The target is a DUF488 domain-containing protein from an unclassified Caudoviricetes virus.

Target sequence: MQLYTCQVTKPELPREIGVPFIDTSIKSGWSQLAPSWEMVMGHKNNDPYWTDERYAAVFNEMMRKSYELDPDFWEDLLTSETLCLGCWCKAGKFCHRLLLVDIIEAMCKERGIDFEYCGELK

Starting minibinder sequence: QREKFERFERVMDAAYDRFPDDMEQGAAAMDAVDEAGDNGENVYDAGIASVREYAERTGNEELLEILDQ

Every structure and binding outcome here is a computed prediction, and none has been measured.

## Design 1: E9D, Y16H, D38T

What do E9D, Y16H and D38T do to the starting binder?

Prediction: Computed binding goes down, so the starting sequence remains the parent. The shorter Asp9 only grazes the target's Trp37, His16 trades that tryptophan for Ser28, and neutral Thr38 gives up a salt bridge to the target's Lys93. Any of these could contribute.

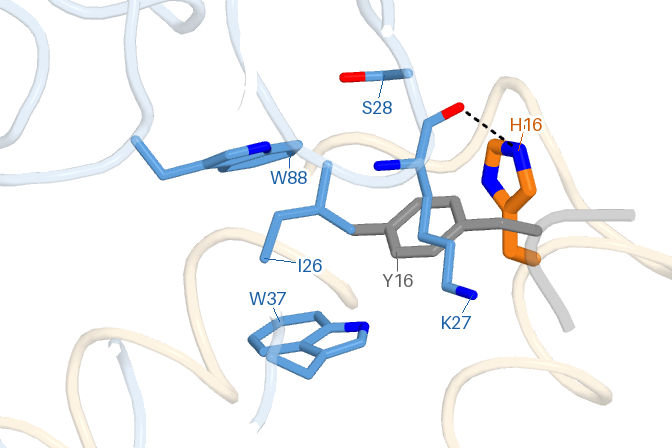
Y16H near the target's Lys27, Ser28 and Trp37, with the old side chain gray, the new one orange and target residues blue. Here and below, any dashes link polar atoms that lie close in one sampled model; the text goes by what most predictions agree on, which may be fewer bonds.

## Design 2: Y16F

How does Y16F, in helix 1, affect binding?

Prediction: The mutation is predicted to be tolerated, without displacing the parent sequence. Phe16 still lies against the target's Lys27 and Trp37 and also reaches Trp88. The tyrosine hydroxyl seems dispensable.

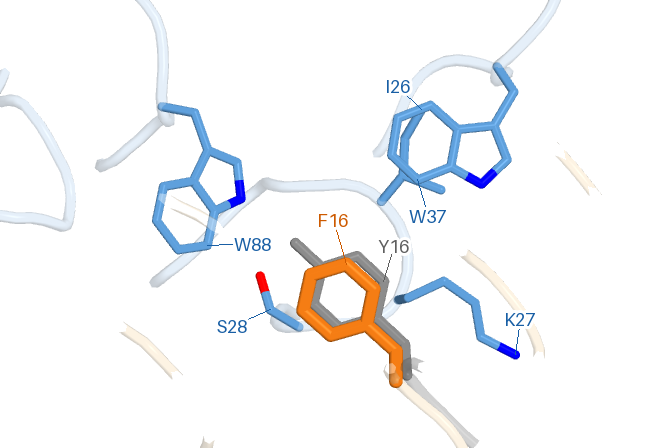
Y16F beside the target's Lys27, Trp37 and Trp88.

## Design 3: D13E, V33W, V43Y

What happens with D13E, V33W and V43Y together?

Prediction: Computed binding falls sharply, and the set is dropped. In the parent sequence, both valines nestle against the target's Met41. Large rings may not fit there, but this design has no reliable modeled pose to show the cause.

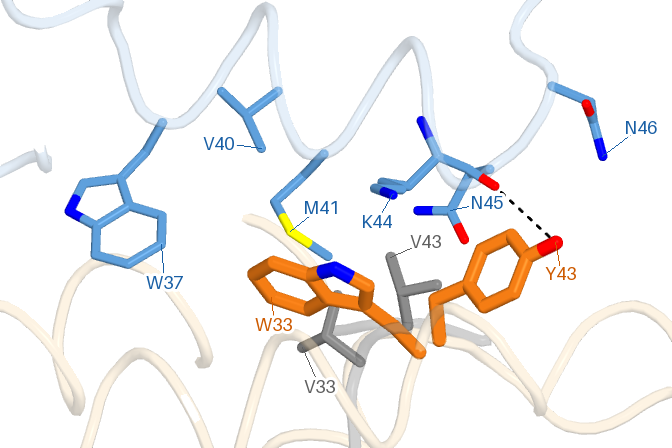
V33W and V43Y around the target's Met41, Lys44 and Asn45.

## Design 4: D13E, A27E, M30S

What about D13E with A27E and M30S?

Prediction: Computed binding is about unchanged, and the parent sequence stays. Glu13 preserves the hydrogen bond to the target's Trp37 and adds a salt bridge to Lys27. In helix 2, Glu27 shifts from the target's Trp88 to Thr9, while little Ser30 loses methionine's packing on Lys44 and Trp88. Gains and losses may cancel.

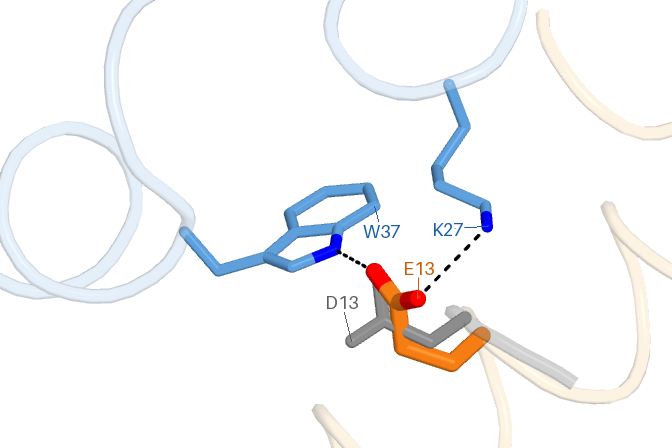
D13E with the target's Lys27 and Trp37.

## Design 5: M23E

What does M23E do in the loop after helix 1?

Prediction: It is predicted to be tolerated, but is not adopted. Glu23 keeps methionine's contact with the target's Val8, loses Trp88 and approaches the like-charged target Asp23. The methionine apparently contributes little.

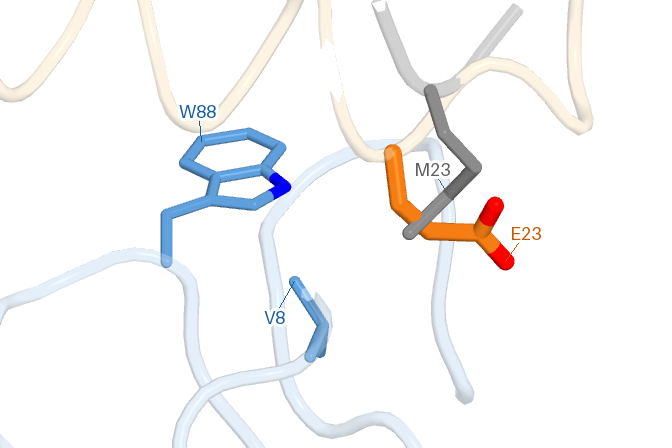
M23E near the target's Val8 and Trp88.

## Design 6: Y16I

How does the binder fare with Y16I?

Prediction: Predicted binding is stronger, and this becomes the parent sequence. Ile16 stays on the target's Lys27 and exchanges Trp37 for Ser28 and Trp88. Elsewhere, the binder's Glu24 gains the target's Thr9, though the salt bridge to Lys93 disappears. Phe16 also reached Trp88 without benefit, so the compact, branched shape may be what helps.

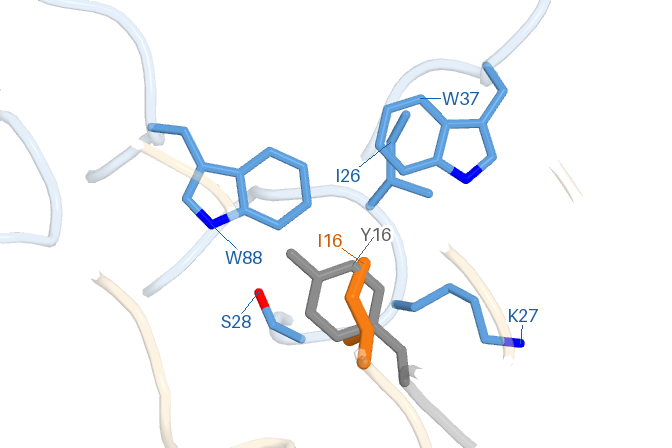
Y16I among the target's Lys27, Ser28, Trp37 and Trp88.

## Design 7: M23A, G26Y

What is the effect of pairing M23A with G26Y?

Prediction: The pair is predicted to be advantageous, and both mutations join the parent sequence. Gly26, in helix 2, hardly met the target. Tyr26 packs against the target's Ser25, Ser28, Trp37 and Trp88 and hydrogen-bonds to the Ile26 backbone, while Ala23 only brushes Val8 and Thr9. Filling empty space with tyrosine is the likely gain, though neither mutation is tested alone.

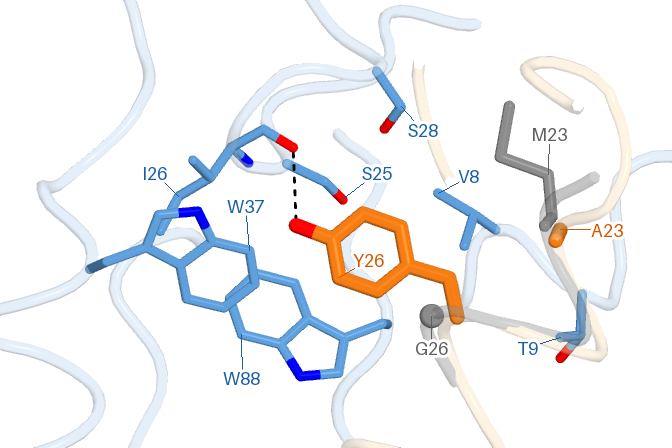
G26Y and M23A with the target's Val8, Ile26, Trp37 and Trp88.

## Design 8: F8L

What follows from F8L in helix 1?

Prediction: Computed binding drops steeply, so Phe8 stays. Its ring rests on the target's Trp37 and Met41, whereas leucine loses the former and scarcely reaches the latter. The broad aromatic face probably covers this hydrophobic patch better.

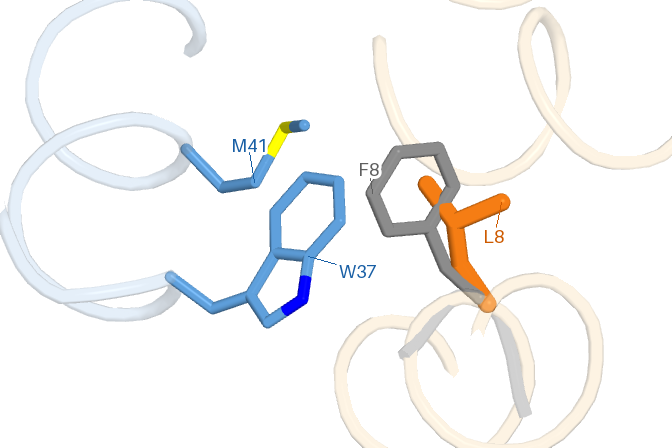
F8L next to the target's Trp37 and Met41.

## Design 9: V33L

How does V33L in helix 2 play out?

Prediction: It is predicted to be very damaging and is discarded. Leu33 touches the target's Met41 and Lys44 just as valine did, but the binder's Tyr26 loses its hydrogen bond and its packing on the target's Ser25 and Ser28. The extra bulk may nudge the helix out of place.

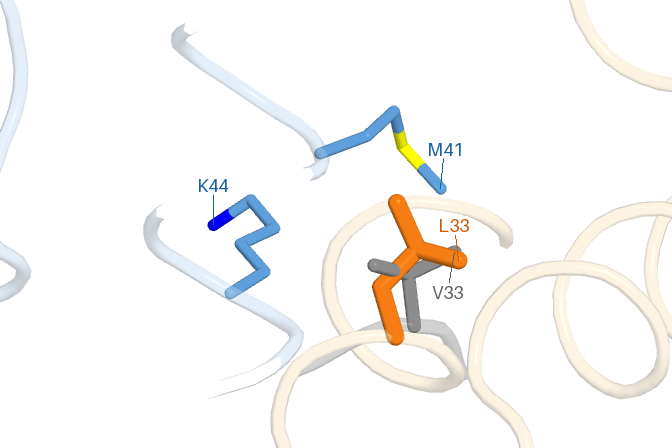
V33L against the target's Met41 and Lys44.

## Design 10: D17E, A27E, G37A

What do D17E, A27E and G37A do in combination?

Prediction: Predicted binding is weaker, and none is kept. Glu27 gains packing on the target's Thr9 and Trp88. However, Glu17 loses aspartate's salt bridge to the target's Lys27, and Ala37 loses glycine's backbone hydrogen bond to Asn46. These polar contacts may depend on precise geometry.

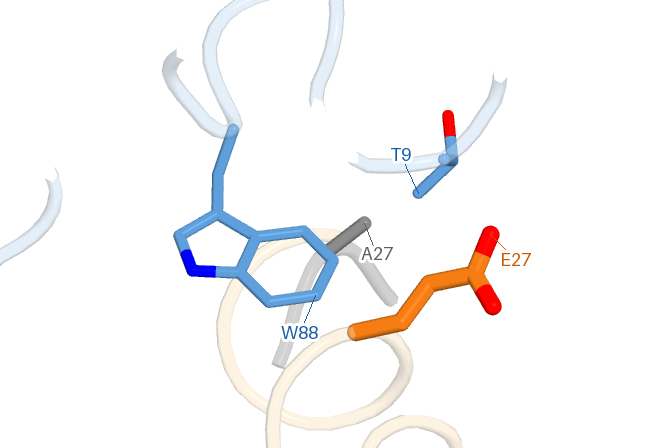
A27E beside the target's Thr9 and Trp88.

## Design 11: A23R, M30R, V33I

What comes of A23R, M30R and V33I?

Prediction: Computed binding goes far down, leaving the parent sequence in place. Arg23 reaches the target's Pro11 and Trp88. Arg30 abandons methionine's packing on Trp37, Lys44 and Trp88 for Lys90 and the Trp88 backbone. Ile33 keeps valine's partners, but the binder's Tyr26 again loses its hydrogen bond. Lost hydrophobic packing and crowding are both plausible causes.

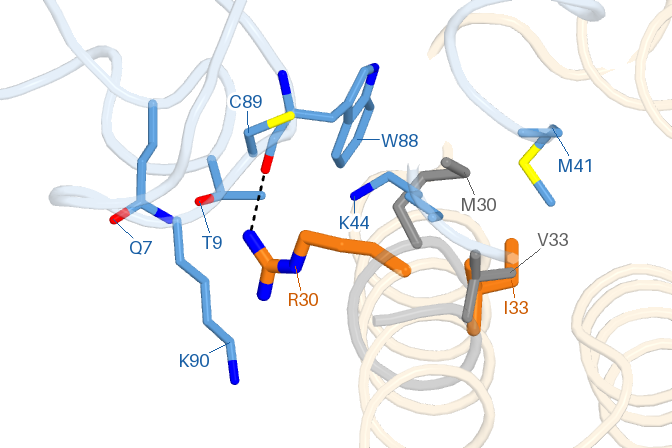
M30R and V33I with the target's Met41, Lys44, Trp88 and Lys90.

## Design 12: V43A

What does V43A do in helix 3?

Prediction: The mutation is predicted to be damaging, so valine remains. Ala43 holds on to the target's Asn45, with a backbone hydrogen bond, but no longer reaches Met41. That missing hydrophobic contact probably explains the cost.

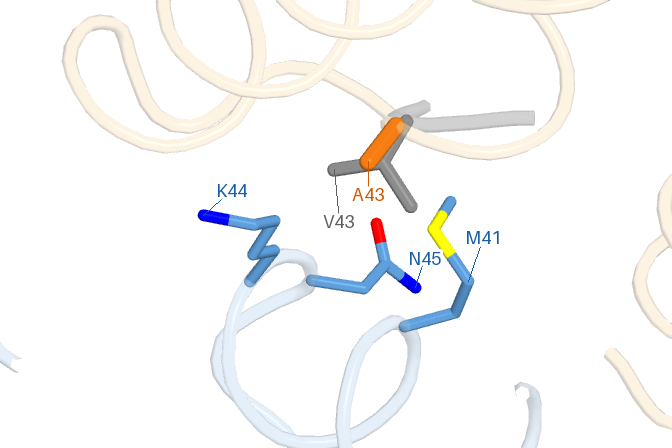
V43A near the target's Met41 and Asn45.

## Design 13: F8L, D13N

How does F8L fare alongside D13N?

Prediction: Computed binding holds about level, and the parent sequence is retained. Leu8 again misses the target's Trp37 but now packs on Met41. Asn13 keeps aspartate's Lys27 contact and Trp37 hydrogen bond. Since F8L alone was very costly, asparagine appears to compensate, though the contacts do not clearly show how.

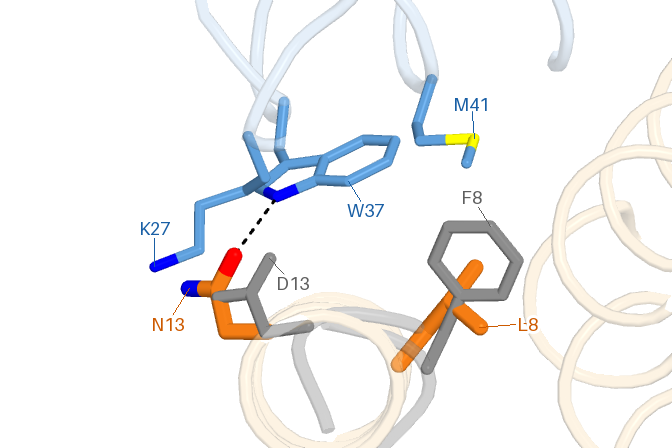
D13N and F8L with the target's Lys27, Trp37 and Met41.

## Design 14: E9D

What does E9D do by itself?

Prediction: Predicted binding is much weaker, and Glu9 stays. The charge is the same, but aspartate is one methylene shorter and barely reaches the target's Trp37. The binder's Phe5 also slips off the target's Met41. Glutamate's length seems to matter for packing.

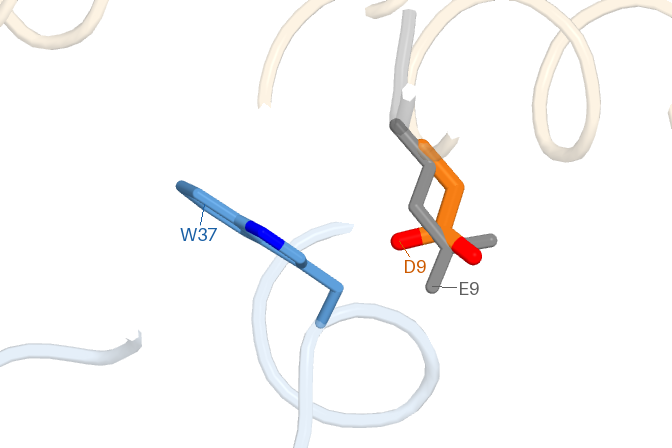
E9D beside the target's Trp37.

## Design 15: D13L, D38S

What happens when D13L is combined with D38S?

Prediction: The pair is predicted to be strongly damaging and is set aside. Leu13 touches the target's Lys27 and Trp37 but cannot accept the tryptophan's hydrogen bond. Ser38 loses the salt bridge to the target's Lys93. Either loss could be responsible.

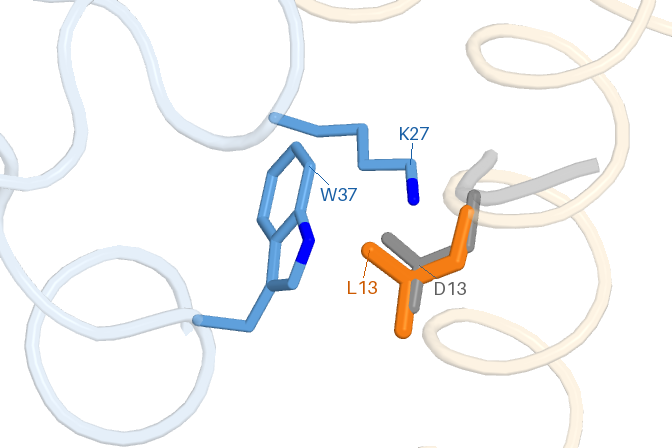
D13L with the target's Lys27 and Trp37.

## Design 16: E24T, Y26L

How do E24T and Y26L affect the interface?

Prediction: Computed binding goes down, and neither carries forward. Thr24 merely skims the target's Thr9, where Glu24 had no stable contact in the parent sequence. Leu26 retains only Trp88 among tyrosine's partners and has no hydroxyl to hydrogen-bond with, making it the likelier cause.

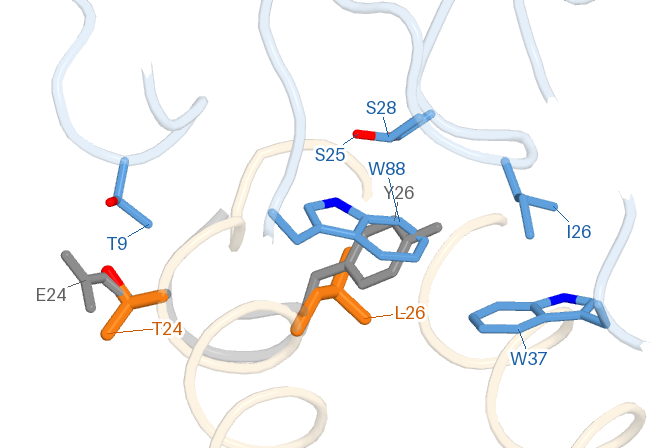
Y26L and E24T with the target's Thr9, Ile26, Trp37 and Trp88.

## Design 17: A23S, E41Q, Y44W

What about A23S, E41Q and Y44W?

Prediction: The set is predicted to be tolerated, and the parent sequence stands. Ser23 packs on the target's Val8, Gln41 remains marginal, and Trp44 meets Met41 more loosely than tyrosine did. The binder's Tyr26 loses its hydrogen bond, perhaps offset by new packing of its Ile16 on the target's Trp37 and Trp88.

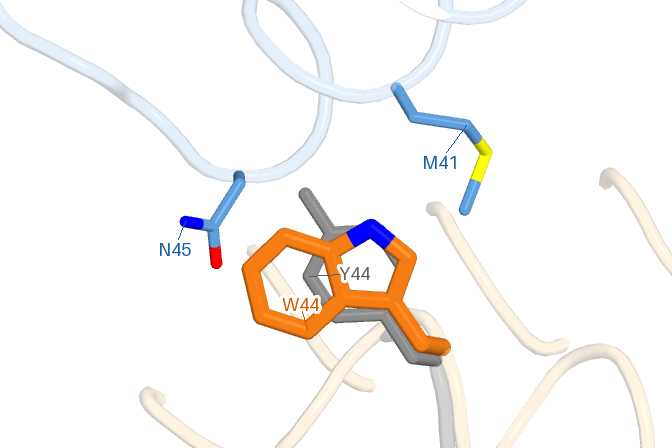
Y44W near the target's Met41 and Asn45.

## Design 18: Q1N, D13N, A29V

What do Q1N, D13N and A29V do together?

Prediction: Computed binding goes up, and all three enter the parent sequence. Asn1 just brushes the target's Asn45, Val29 makes no lasting target contact, and Asn13 keeps the contacts with Lys27 and Trp37. The binder's Ile16 and Val43 gain the target's Trp37 and Lys44, respectively. Design 13 hints that Asn13 helps, but the credit here is shared.

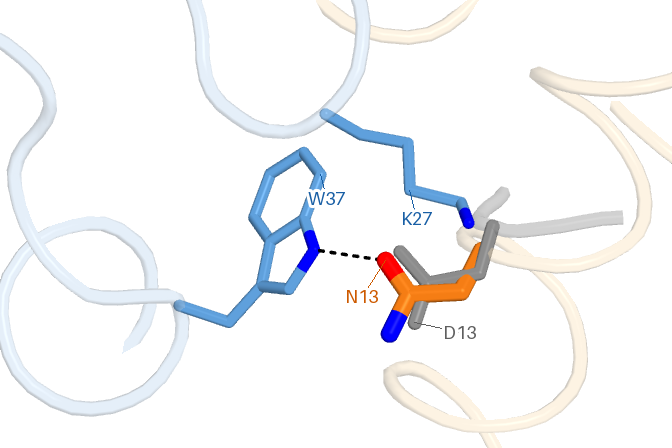
D13N beside the target's Lys27 and Trp37.

## Design 19: F8W, I16Y

What is the result of F8W with I16Y?

Prediction: Predicted binding is far weaker, and both are rejected. The binder's Trp8 keeps phenylalanine's partners, but Tyr16 loses isoleucine's contact with the target's Trp37. The binder's Glu9 also leaves that tryptophan, and its Arg2 loses a salt bridge to the target's Glu38. The larger rings may displace helix 1.

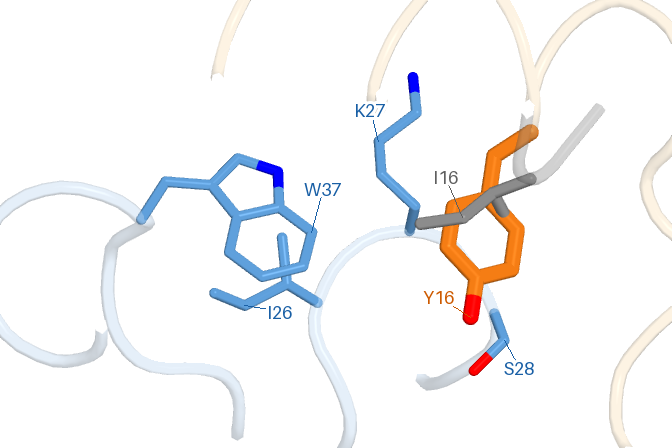
I16Y with the target's Lys27, Ser28 and Trp37.

## What the predictions favor

Design 18 is the best overall, carrying Q1N, D13N, Y16I, M23A, G26Y and A29V. Its modeled interface is confident, and its predicted binding is far stronger than the starting binder's.

Final sequence: NREKFERFERVMNAAIDRFPDDAEQYAAVMDAVDEAGDNGENVYDAGIASVREYAERTGNEELLEILDQ

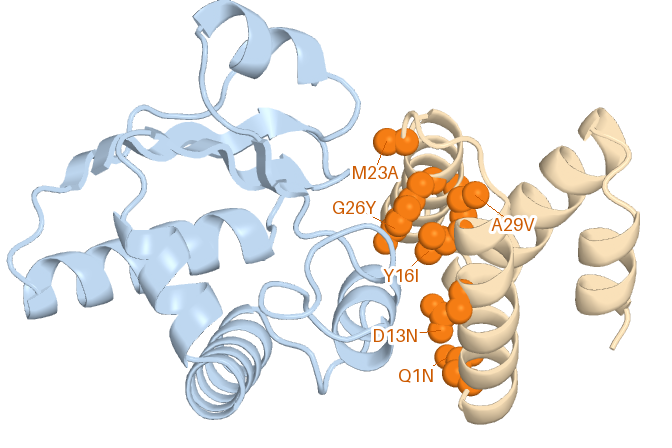
The final complex, with the target pale blue, the binder pale orange and side chains that differ from the start as orange spheres.

The predictions favor close packing around the target's Trp37 and Met41. The binder's Phe5, Phe8, Glu9 and Met12 cover the tryptophan, while Phe8, Val33, Val43 and Tyr44 surround the methionine. Binder position 16 prefers branched isoleucine to the rings tried. Position 26 suits a tyrosine spanning the target's Trp37 and Trp88, both of which also touch the binder's Met30.

Binder position 13 appears to want a hydrogen-bond acceptor for the target's Trp37, with asparagine in the best design. Around the edge, the binder's Arg2, Asp17, Asp34 and Asp38 pair with the target's Glu38, Lys27, Lys44 and Lys93, respectively, and its Gly37 backbone bonds to the target's Asn46.

The predictions argue against shortening the binder's Glu9 or Val43, enlarging Val33, or putting leucine alone in place of Phe8. Combinations that remove Tyr26 or make position 13 hydrophobic also fare poorly, while loop position 23 is comparatively forgiving.